The target was a pyridoxamine 5'-phosphate oxidase family protein from Rothia: MVENPIKNLTEERCWELLEAHEFGRLALAVGGEVDIYPVNYVAHGQKIYFRTAEGQKLSEVVISRKAAFEIDEIVDGTARSVVVHGNAQWLTSEADLTAVEALGLRTYAPTYKTNWVEVEPTSVSGREFEIGEEPTDEL

The starting design was a 69-residue minibinder: PLTLAEIVRKIFRRIFIKIANKIMKKRDQLEDPDDEEFSKKALRILRKFLKIQRKAMKIAEEVDELINQ

In silico complex, binder last:
């Protein structure tokens, strides 16, 4: 009997996947336009962190609070994805920066990207399914 | 010693931070922080600033290359 090929992930599983990866896609919407950026990130404490330079990405964070973030993987024939919706915030206060530094969070972004951005989630959802494979030896 | 490009980048970073802080303060005062009119105007202003910065950086890099030959 074939069961439902697409399963919803629990929130706990979503955060496990987010914590296991280092690259994702950040979506920002400003003034009716949507942009997608690949970012090197770290997930910690059910929040997402990345560093960025002054530029278009930080400009959009400054203007808009709404963000979406996505990762995916394919491992051993299973495809998984996680989507986070939340609010992006440029961390500028001494208290915010001290808190991030105290957690020992690191990213692999170049050092000239000195601005930390936090995504505070409002929802997290994930899905997984088995990728169909044709038998190579008649099965 | 700092190159001209490094000096220009530092100056533009300081100005960007000041502009960004003023925009964030105003955004936080809005009843609807996703106000479309405010967002479009703010983005247009920041795009203009970034365009000016990019031009200034290109000139500074060209000067650095010229004088370091």
């Amino acid at each position: 009997m074939v069961e439902n090929p697409i399963k919803n992930l629990t929130e706990e599983r979503c955060w496990e996947l987010l914590e296991a990866h280092e690259f994702g896609r950040l979506a920002l919407a400003v003034g009716g336009e949507v942009d997608i950026y690949p970012v090197n990130y770290v997930a910690h404490g059910q929040k997402i962190y990345f560093r960025t330079a002054e530029g278009q990405k930080l400009s959009e964070v400054v203007i808009s609070r709404k963000a979406a973030f996505e990762i995916d993987e394919i491992v051993d024939g299973t495809a998984r994805s996680v989507v986070v919706h939340g609010n992006a915030q440029w961390l500028t206060s001494e208290a915010d920066l001290t808190a991030v530094e105290a957690l020992g969070l690191r990213t692999y972004a170049p050092t000239y990207k000195t601005n930390w951005v936090e995504v505070e989630p409002t929802s997290v959802s994930g899905r997984e399914f088995e990728i169909g494979e044709e038998p190579t030896d008649e099965l | 010693p700092l190159t001209l490009a490094e000096i220009v980048r530092k100056i533009f970073r300081r100005i960007f931070i000041k502009i960004a802080n003023k925009i964030m303060k105003k955004r936080d005062q809005l009843e609807d922080p996703d106000d479309e009119e405010f967002s479009k105007k703010a983005l247009r202003i920041l795009r203009k600033f970034l365009k000016i910065q990019r031009k200034a950086m290109k000139i500074a890099e060209e000067v650095d290359e010229l004088i370091n030959q």

The site centred on a short target helix carrying L58, S59, V62 and I63. Loop residues E54 and G55 lay at one end of it and R65 at the other, with W90 and the stretch from V30 to E33 nearby. The binder's first helix faced E54, L58, V62 and W90, while its second faced G55, S59, I63 and the region around G31.

All structures and binding effects described here were predicted by computation, and none was measured. Each variant added a mutation to the best design so far, called the baseline, and was compared with it.

## Variant 1: A42G

A42, in the binder's second helix, rested against target I63. With A42G, predicted binding was about on par with the baseline, so alanine stayed.

Glycine has no methyl group and made only a marginal contact with I63. That small piece of packing apparently contributed little.

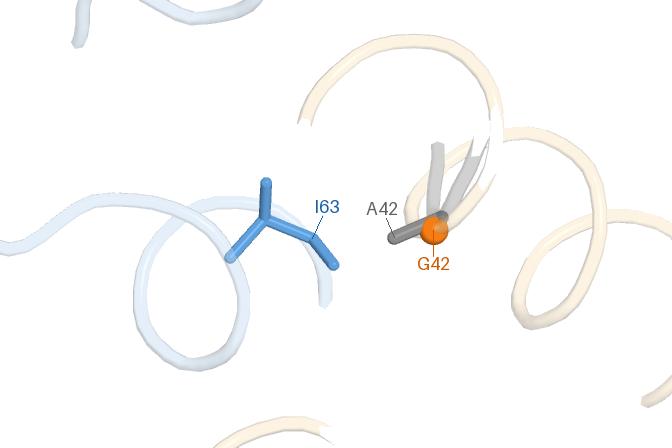
Close-up of A42G, with the old side chain in gray, the new residue in orange and target I63 in blue. Here and below, any dashes link polar atoms that lie close in one sampled model; a bond that most other predictions lack is treated as absent in the text.

## Variant 2: S39Q

S39, also in the second helix, only grazed target V30, G31 and I63. The binder bearing S39Q was predicted to outperform the baseline by a wide margin, and it became the new baseline.

Glutamine packed against V30 and I63 and hydrogen-bonded to the backbone of G31, while binder E36 gained contact with target G32. The longer side chain probably spanned a gap that serine could not, with its methylene groups supplying packing and its amide reaching the loop backbone.

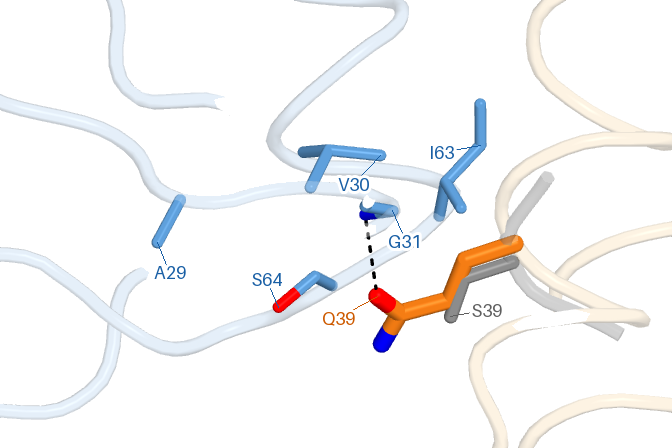
S39Q beside target A29, V30, G31, I63 and S64.

## Variant 3: Q53R

Farther along the second helix, Q53 had no lasting contact with the target. In this binder, Q53R was predicted to boost binding, and it was carried forward with S39Q.

Arginine formed a hydrogen bond to the backbone of target E54, although the contact between binder E36 and target G32 disappeared. An arginine beside a glutamate suggests a salt bridge, but the likely benefit here came from a long hydrogen-bond donor reaching the main chain.

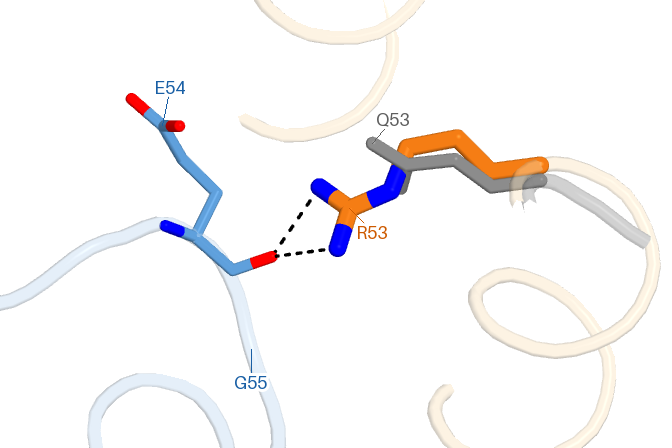
Q53R beside target E54 and G55.

## Variant 4: R27W

R27, in the binder's first helix, hydrogen-bonded to the backbone of target V61 and V62. It also lay against target R65, despite their shared positive charge. With R27W, modelled binding was far looser than the baseline's, and the mutation was dropped.

Tryptophan kept contact with R65 and bonded to the backbone of target I63, but the bonds to V61 and V62 were gone, and binder I23 no longer packed against I63. Arginine's hold on the end of the target helix seemed to be worth more than relief from charge repulsion.

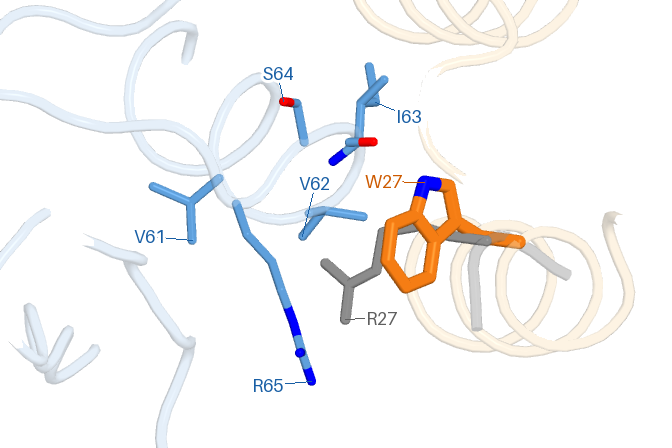
R27W with target residues V61 through R65.

## Variant 5: R13L

R13, in the first helix, lay against target E54, formed a salt bridge with it and hydrogen-bonded to target N115. The binder bearing R13L underperformed the baseline in the prediction and was set aside.

Leucine still touched E54 but could make neither polar interaction. Nonpolar contact alone was probably a poor match for this acidic residue.

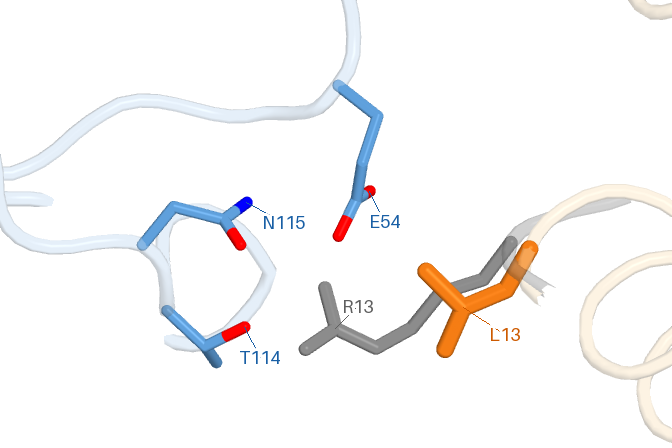
R13L with target E54, T114 and N115.

## Variant 6: T3S

T3 sat in a loop near the binder's N-terminus, without a stable target contact. T3S was predicted to leave binding essentially unaltered and was not kept.

Serine did not engage the target either, consistent with a conservative change outside the interface.

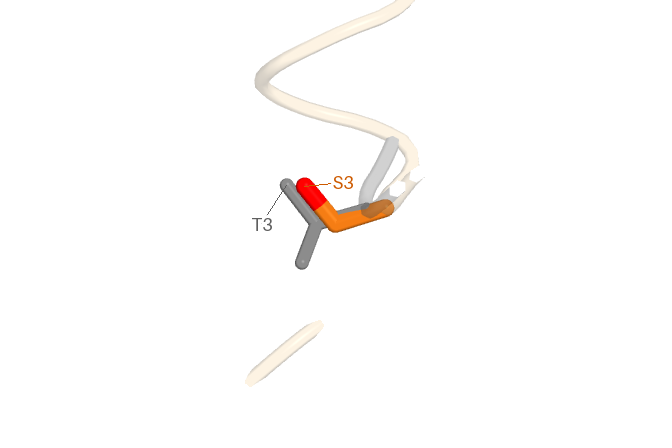
T3S, with no target residue near enough to be drawn.

## Variant 7: F16Q

F16, in the first helix, packed against target E54, L58 and W90. The F16Q variant was expected to bind much more loosely than the baseline, so phenylalanine remained.

Glutamine touched E54 and W90 but not L58. The surrounding interface shifted too: binder I23 lost target I63, binder M24 lost W90, and binder R27 lost its bond to target V61. New contacts from binder I17 to target T92 and from binder L46 to target V62 did not compensate. The aromatic ring probably both covered hydrophobic L58 and helped seat the first helix.

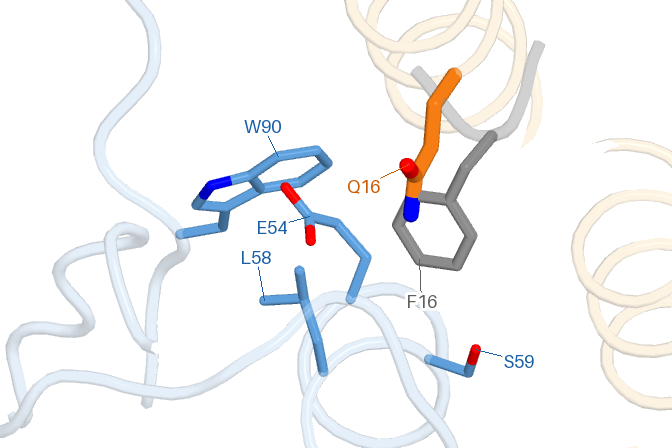
F16Q among target E54, L58, S59 and W90.

## Variant 8: L50K

L50, in the second helix, lay over target G55 and Q56. The binder bearing L50K was computed to underperform the baseline and was discarded.

Lysine only skimmed that surface. Binder R13 and L43 lost their packing against target E54 and V30, respectively, and binder R47 lost its salt bridge to target E33. In return, binder R53 gained a salt bridge to E54 and binder R27 touched target S64. Leucine probably suited the close approach to G55 better than lysine, whose charge is costly to bury.

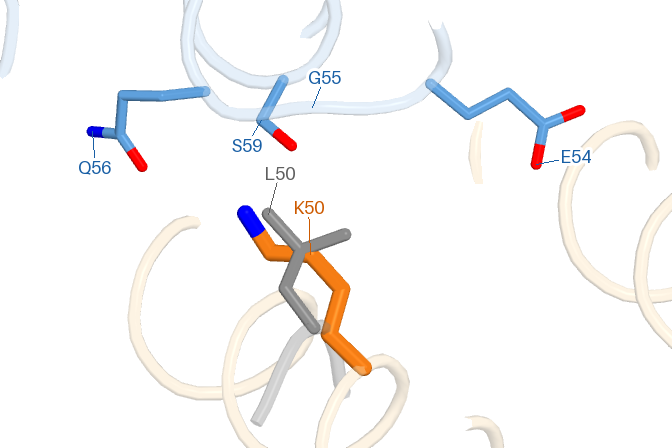
L50K near target E54, G55, Q56 and S59.

## Variant 9: R27E

R27E reversed the charge of the binder arginine that bonded to the backbone of target V61 and V62 beside R65. In this binder, the mutation sharply reduced predicted binding and was rejected.

Both E27 and neighbouring binder D28 formed salt bridges with target R65. However, glutamate cannot donate hydrogen bonds to backbone carbonyls, and those bonds vanished, along with the contact of binder I23 with target I63. Pairing opposite charges apparently did not repay these losses.

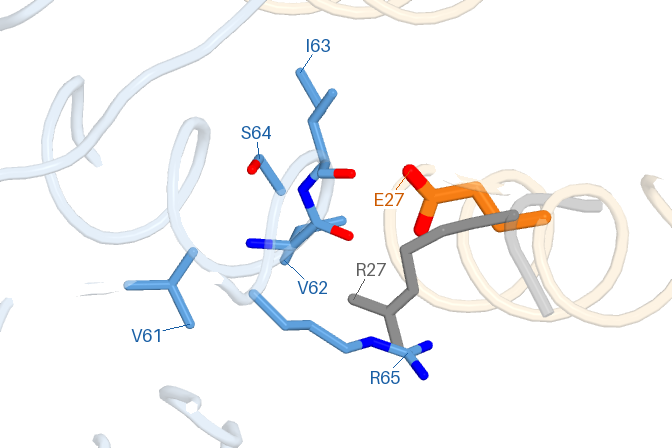
R27E beside target V61, V62, I63, S64 and R65.

## Variant 10: R27L

R27L put a branched hydrocarbon in place of the same arginine, with its backbone bonds and its contact with target R65. Predicted binding was looser than the baseline's, and arginine stayed.

Leucine packed against target I63 and R65 but made no backbone bonds. Binder I23 again lost I63, while binder R47 gained a hydrogen bond to target Q56. That bond may have softened the penalty, which was smaller than with tryptophan or glutamate.

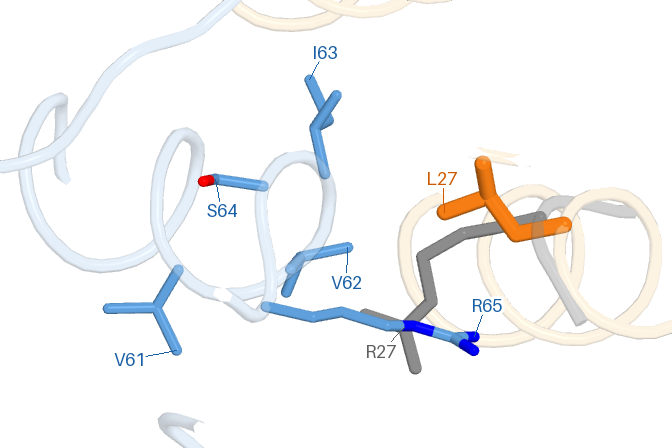
R27L against the target segment from V61 to R65.

## Variant 11: I23S

I23, a helical turn from R27 in the binder, packed against target V62 and I63. The binder bearing I23S was predicted to fall far short of the baseline and was not carried forward.

Serine scarcely reached V62, and the salt bridge from binder R47 to target E33 was also lost. A small polar side chain probably left this hydrophobic patch poorly covered.

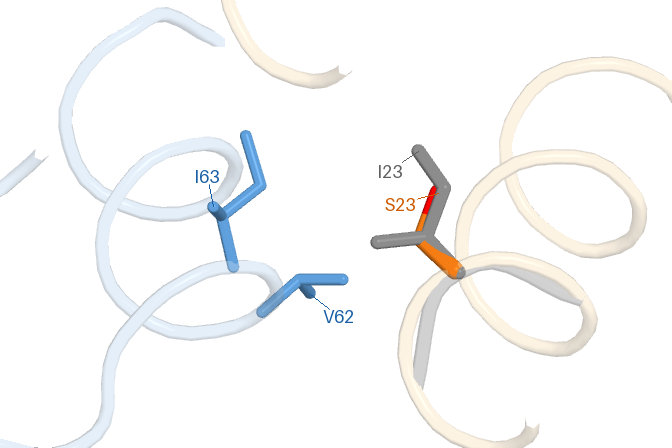
I23S facing target V62 and I63.

## Variant 12: F16R

F16R replaced the binder's ring against target E54, L58 and W90 with a positively charged side chain. The mutation was predicted to reduce binding greatly, and the baseline stood.

The complex could not be modelled reliably, so no contacts were available to explain the result. It was nevertheless consistent with F16Q in suggesting a need for a hydrophobic residue here, even with acidic E54 close by.

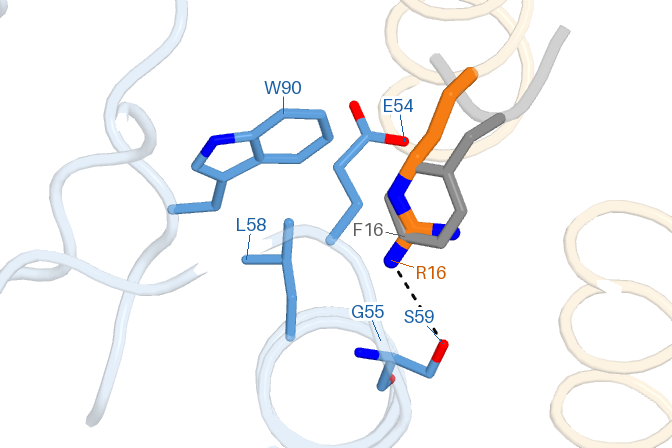
F16R with target E54, G55, L58, S59 and W90.

## Variant 13: R27M

R27M substituted a flexible, uncharged chain for the binder arginine that bonded to target V61 and V62 and leaned on R65. Computed binding was far looser than the baseline's, so the mutation was dropped.

Methionine packed only against target I63, and binder I23 lost both V62 and I63. Aromatic, acidic and aliphatic replacements had all removed the backbone bonds to V61 and V62 and disturbed I23, which pointed to arginine as an anchor for this end of the helix.

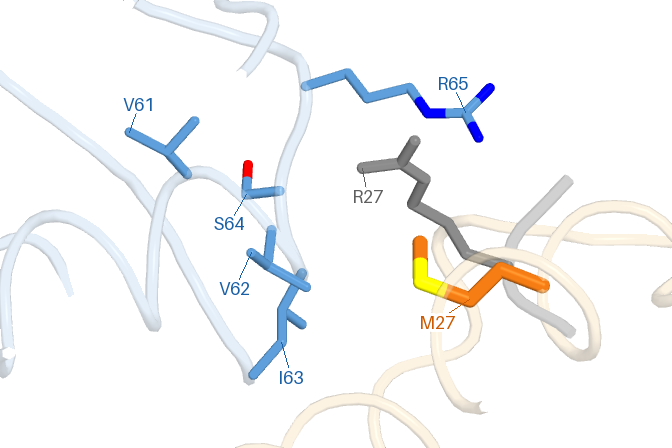
R27M alongside target residues V61 through R65.

## Variant 14: I23F

I23F introduced an aromatic ring where the binder's isoleucine met target V62 and I63. In the prediction, the binder bearing I23F performed like the baseline, which was retained.

Phenylalanine touched those residues only lightly, while binder R27 gained contact with target S64. The contacts did not clearly explain why this was tolerated when serine was not. Hydrophobic bulk may have mattered more than an exact fit.

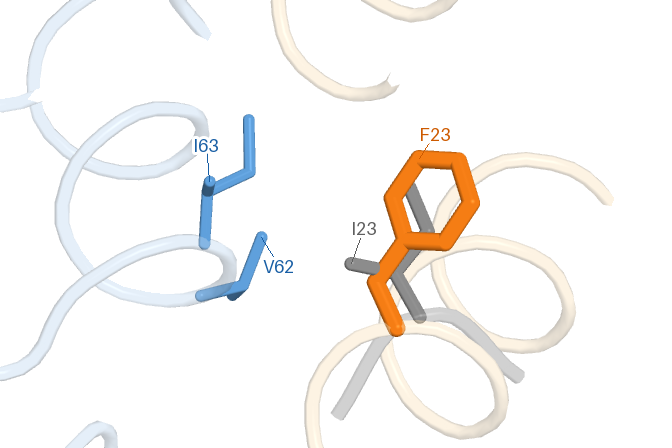
I23F beside target V62 and I63.

## Variant 15: R13H

R13H shortened the binder side chain that paired with target E54 and hydrogen-bonded to target N115. In this binder, it did not appreciably alter predicted binding, and arginine was kept.

Histidine packed against E54 and hydrogen-bonded to it, and binder R53 gained a salt bridge to the same glutamate. Set beside R13L, this suggested that position 13 needed to offer E54 a polar partner, although R53 may also have compensated.

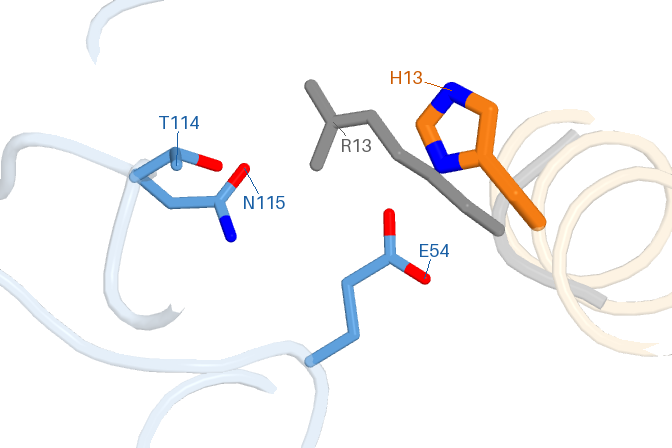
R13H near target E54, T114 and N115.

## Variant 16: L46F

L46, in the binder's second helix, rested on target S59 and I63. The L46F variant was predicted to bind more tightly than the baseline and replaced it.

Phenylalanine kept those contacts and also reached target V62. Binder F16 gained contact with S59, though binder L43 lost target V30. The larger ring probably covered the hydrophobic face of the target helix more fully.

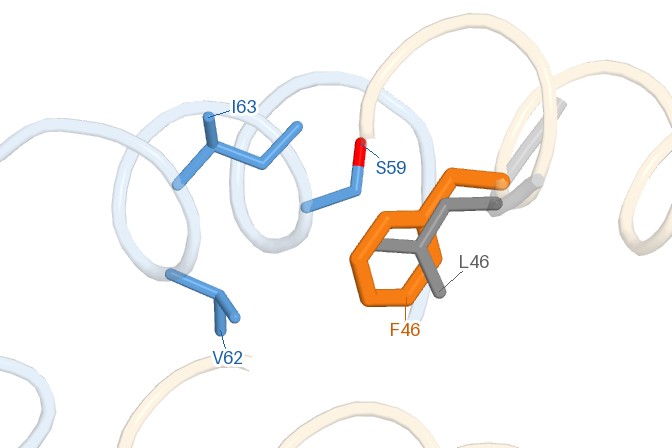
L46F against target S59, V62 and I63.

## Variant 17: I67L

I67, near the binder's C-terminus in the second helix, made no persistent target contact. The binder bearing I67L was expected to perform much like the new baseline, so isoleucine stayed.

Leucine likewise stayed clear of the target. Binder L43 regained contact with target V30 without evident benefit, suggesting that this contact was a minor one.

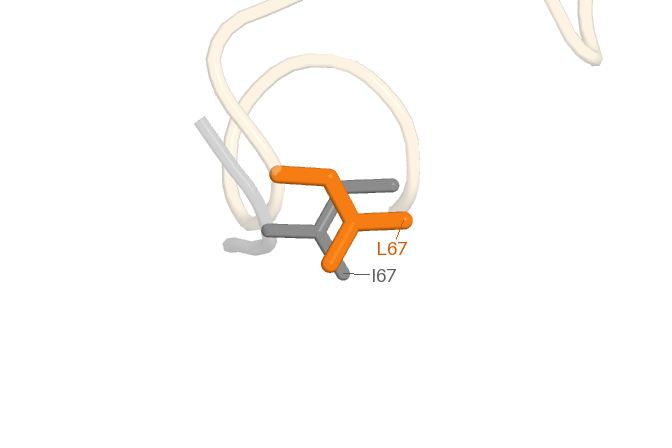
I67L, with no target residue within drawing range.

## Variant 18: R14K

R14, in the binder's first helix, had no consistent partner on the target despite sitting next to R13. R14K left predicted binding about the same and was not adopted.

Lysine preserved the charge and also found no partner, which probably accounted for the neutral result.

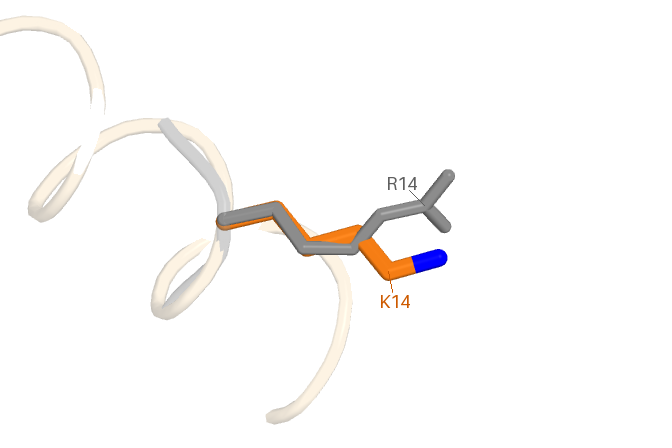
R14K, with no target residue close enough to appear.

## The final design

The best design combined S39Q, Q53R and L46F: PLTLAEIVRKIFRRIFIKIANKIMKKRDQLEDPDDEEFQKKALRIFRKFLKIRRKAMKIAEEVDELINQ

It was predicted to bind far better than the starting design, and its interface was modelled with confidence. All the retained mutations lay in the second helix, and each introduced a larger side chain.

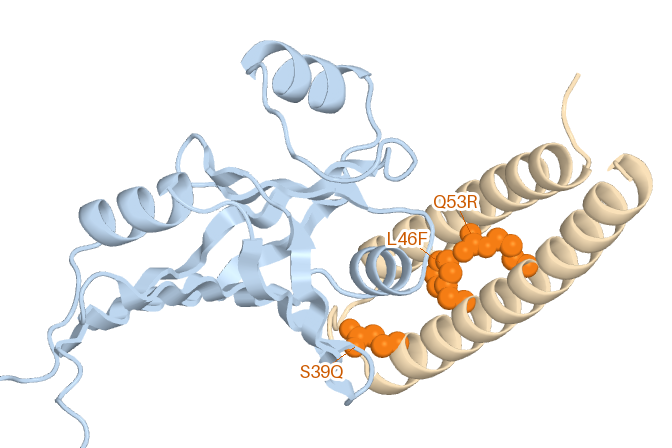
The final complex, with the target in pale blue, the binder in pale orange and the side chains changed by S39Q, L46F and Q53R as orange spheres.

## What the predictions favored

The predictions favored hydrophobic cover over the target helix. On the binder, that meant phenylalanine at 16 against target L58, a sizeable nonpolar residue at 23 near target V62, phenylalanine at 46 across target S59, V62 and I63, and leucine at 50 over target G55 and Q56.

Around this core, they favored long polar side chains that reached the target backbone: arginine at 27 for V61 and V62, glutamine at 39 for G31, and arginine at 53 for E54. Position 13 was best served by a polar partner for E54, either arginine or histidine.

The changes to avoid were polar or charged residues at binder positions 16, 23 and 50, a purely nonpolar residue at 13, and replacement of R27, even by a residue that complemented the charge of target R65. Conservative mutations outside the interface, at positions 3, 14 and 67, offered no predicted gain.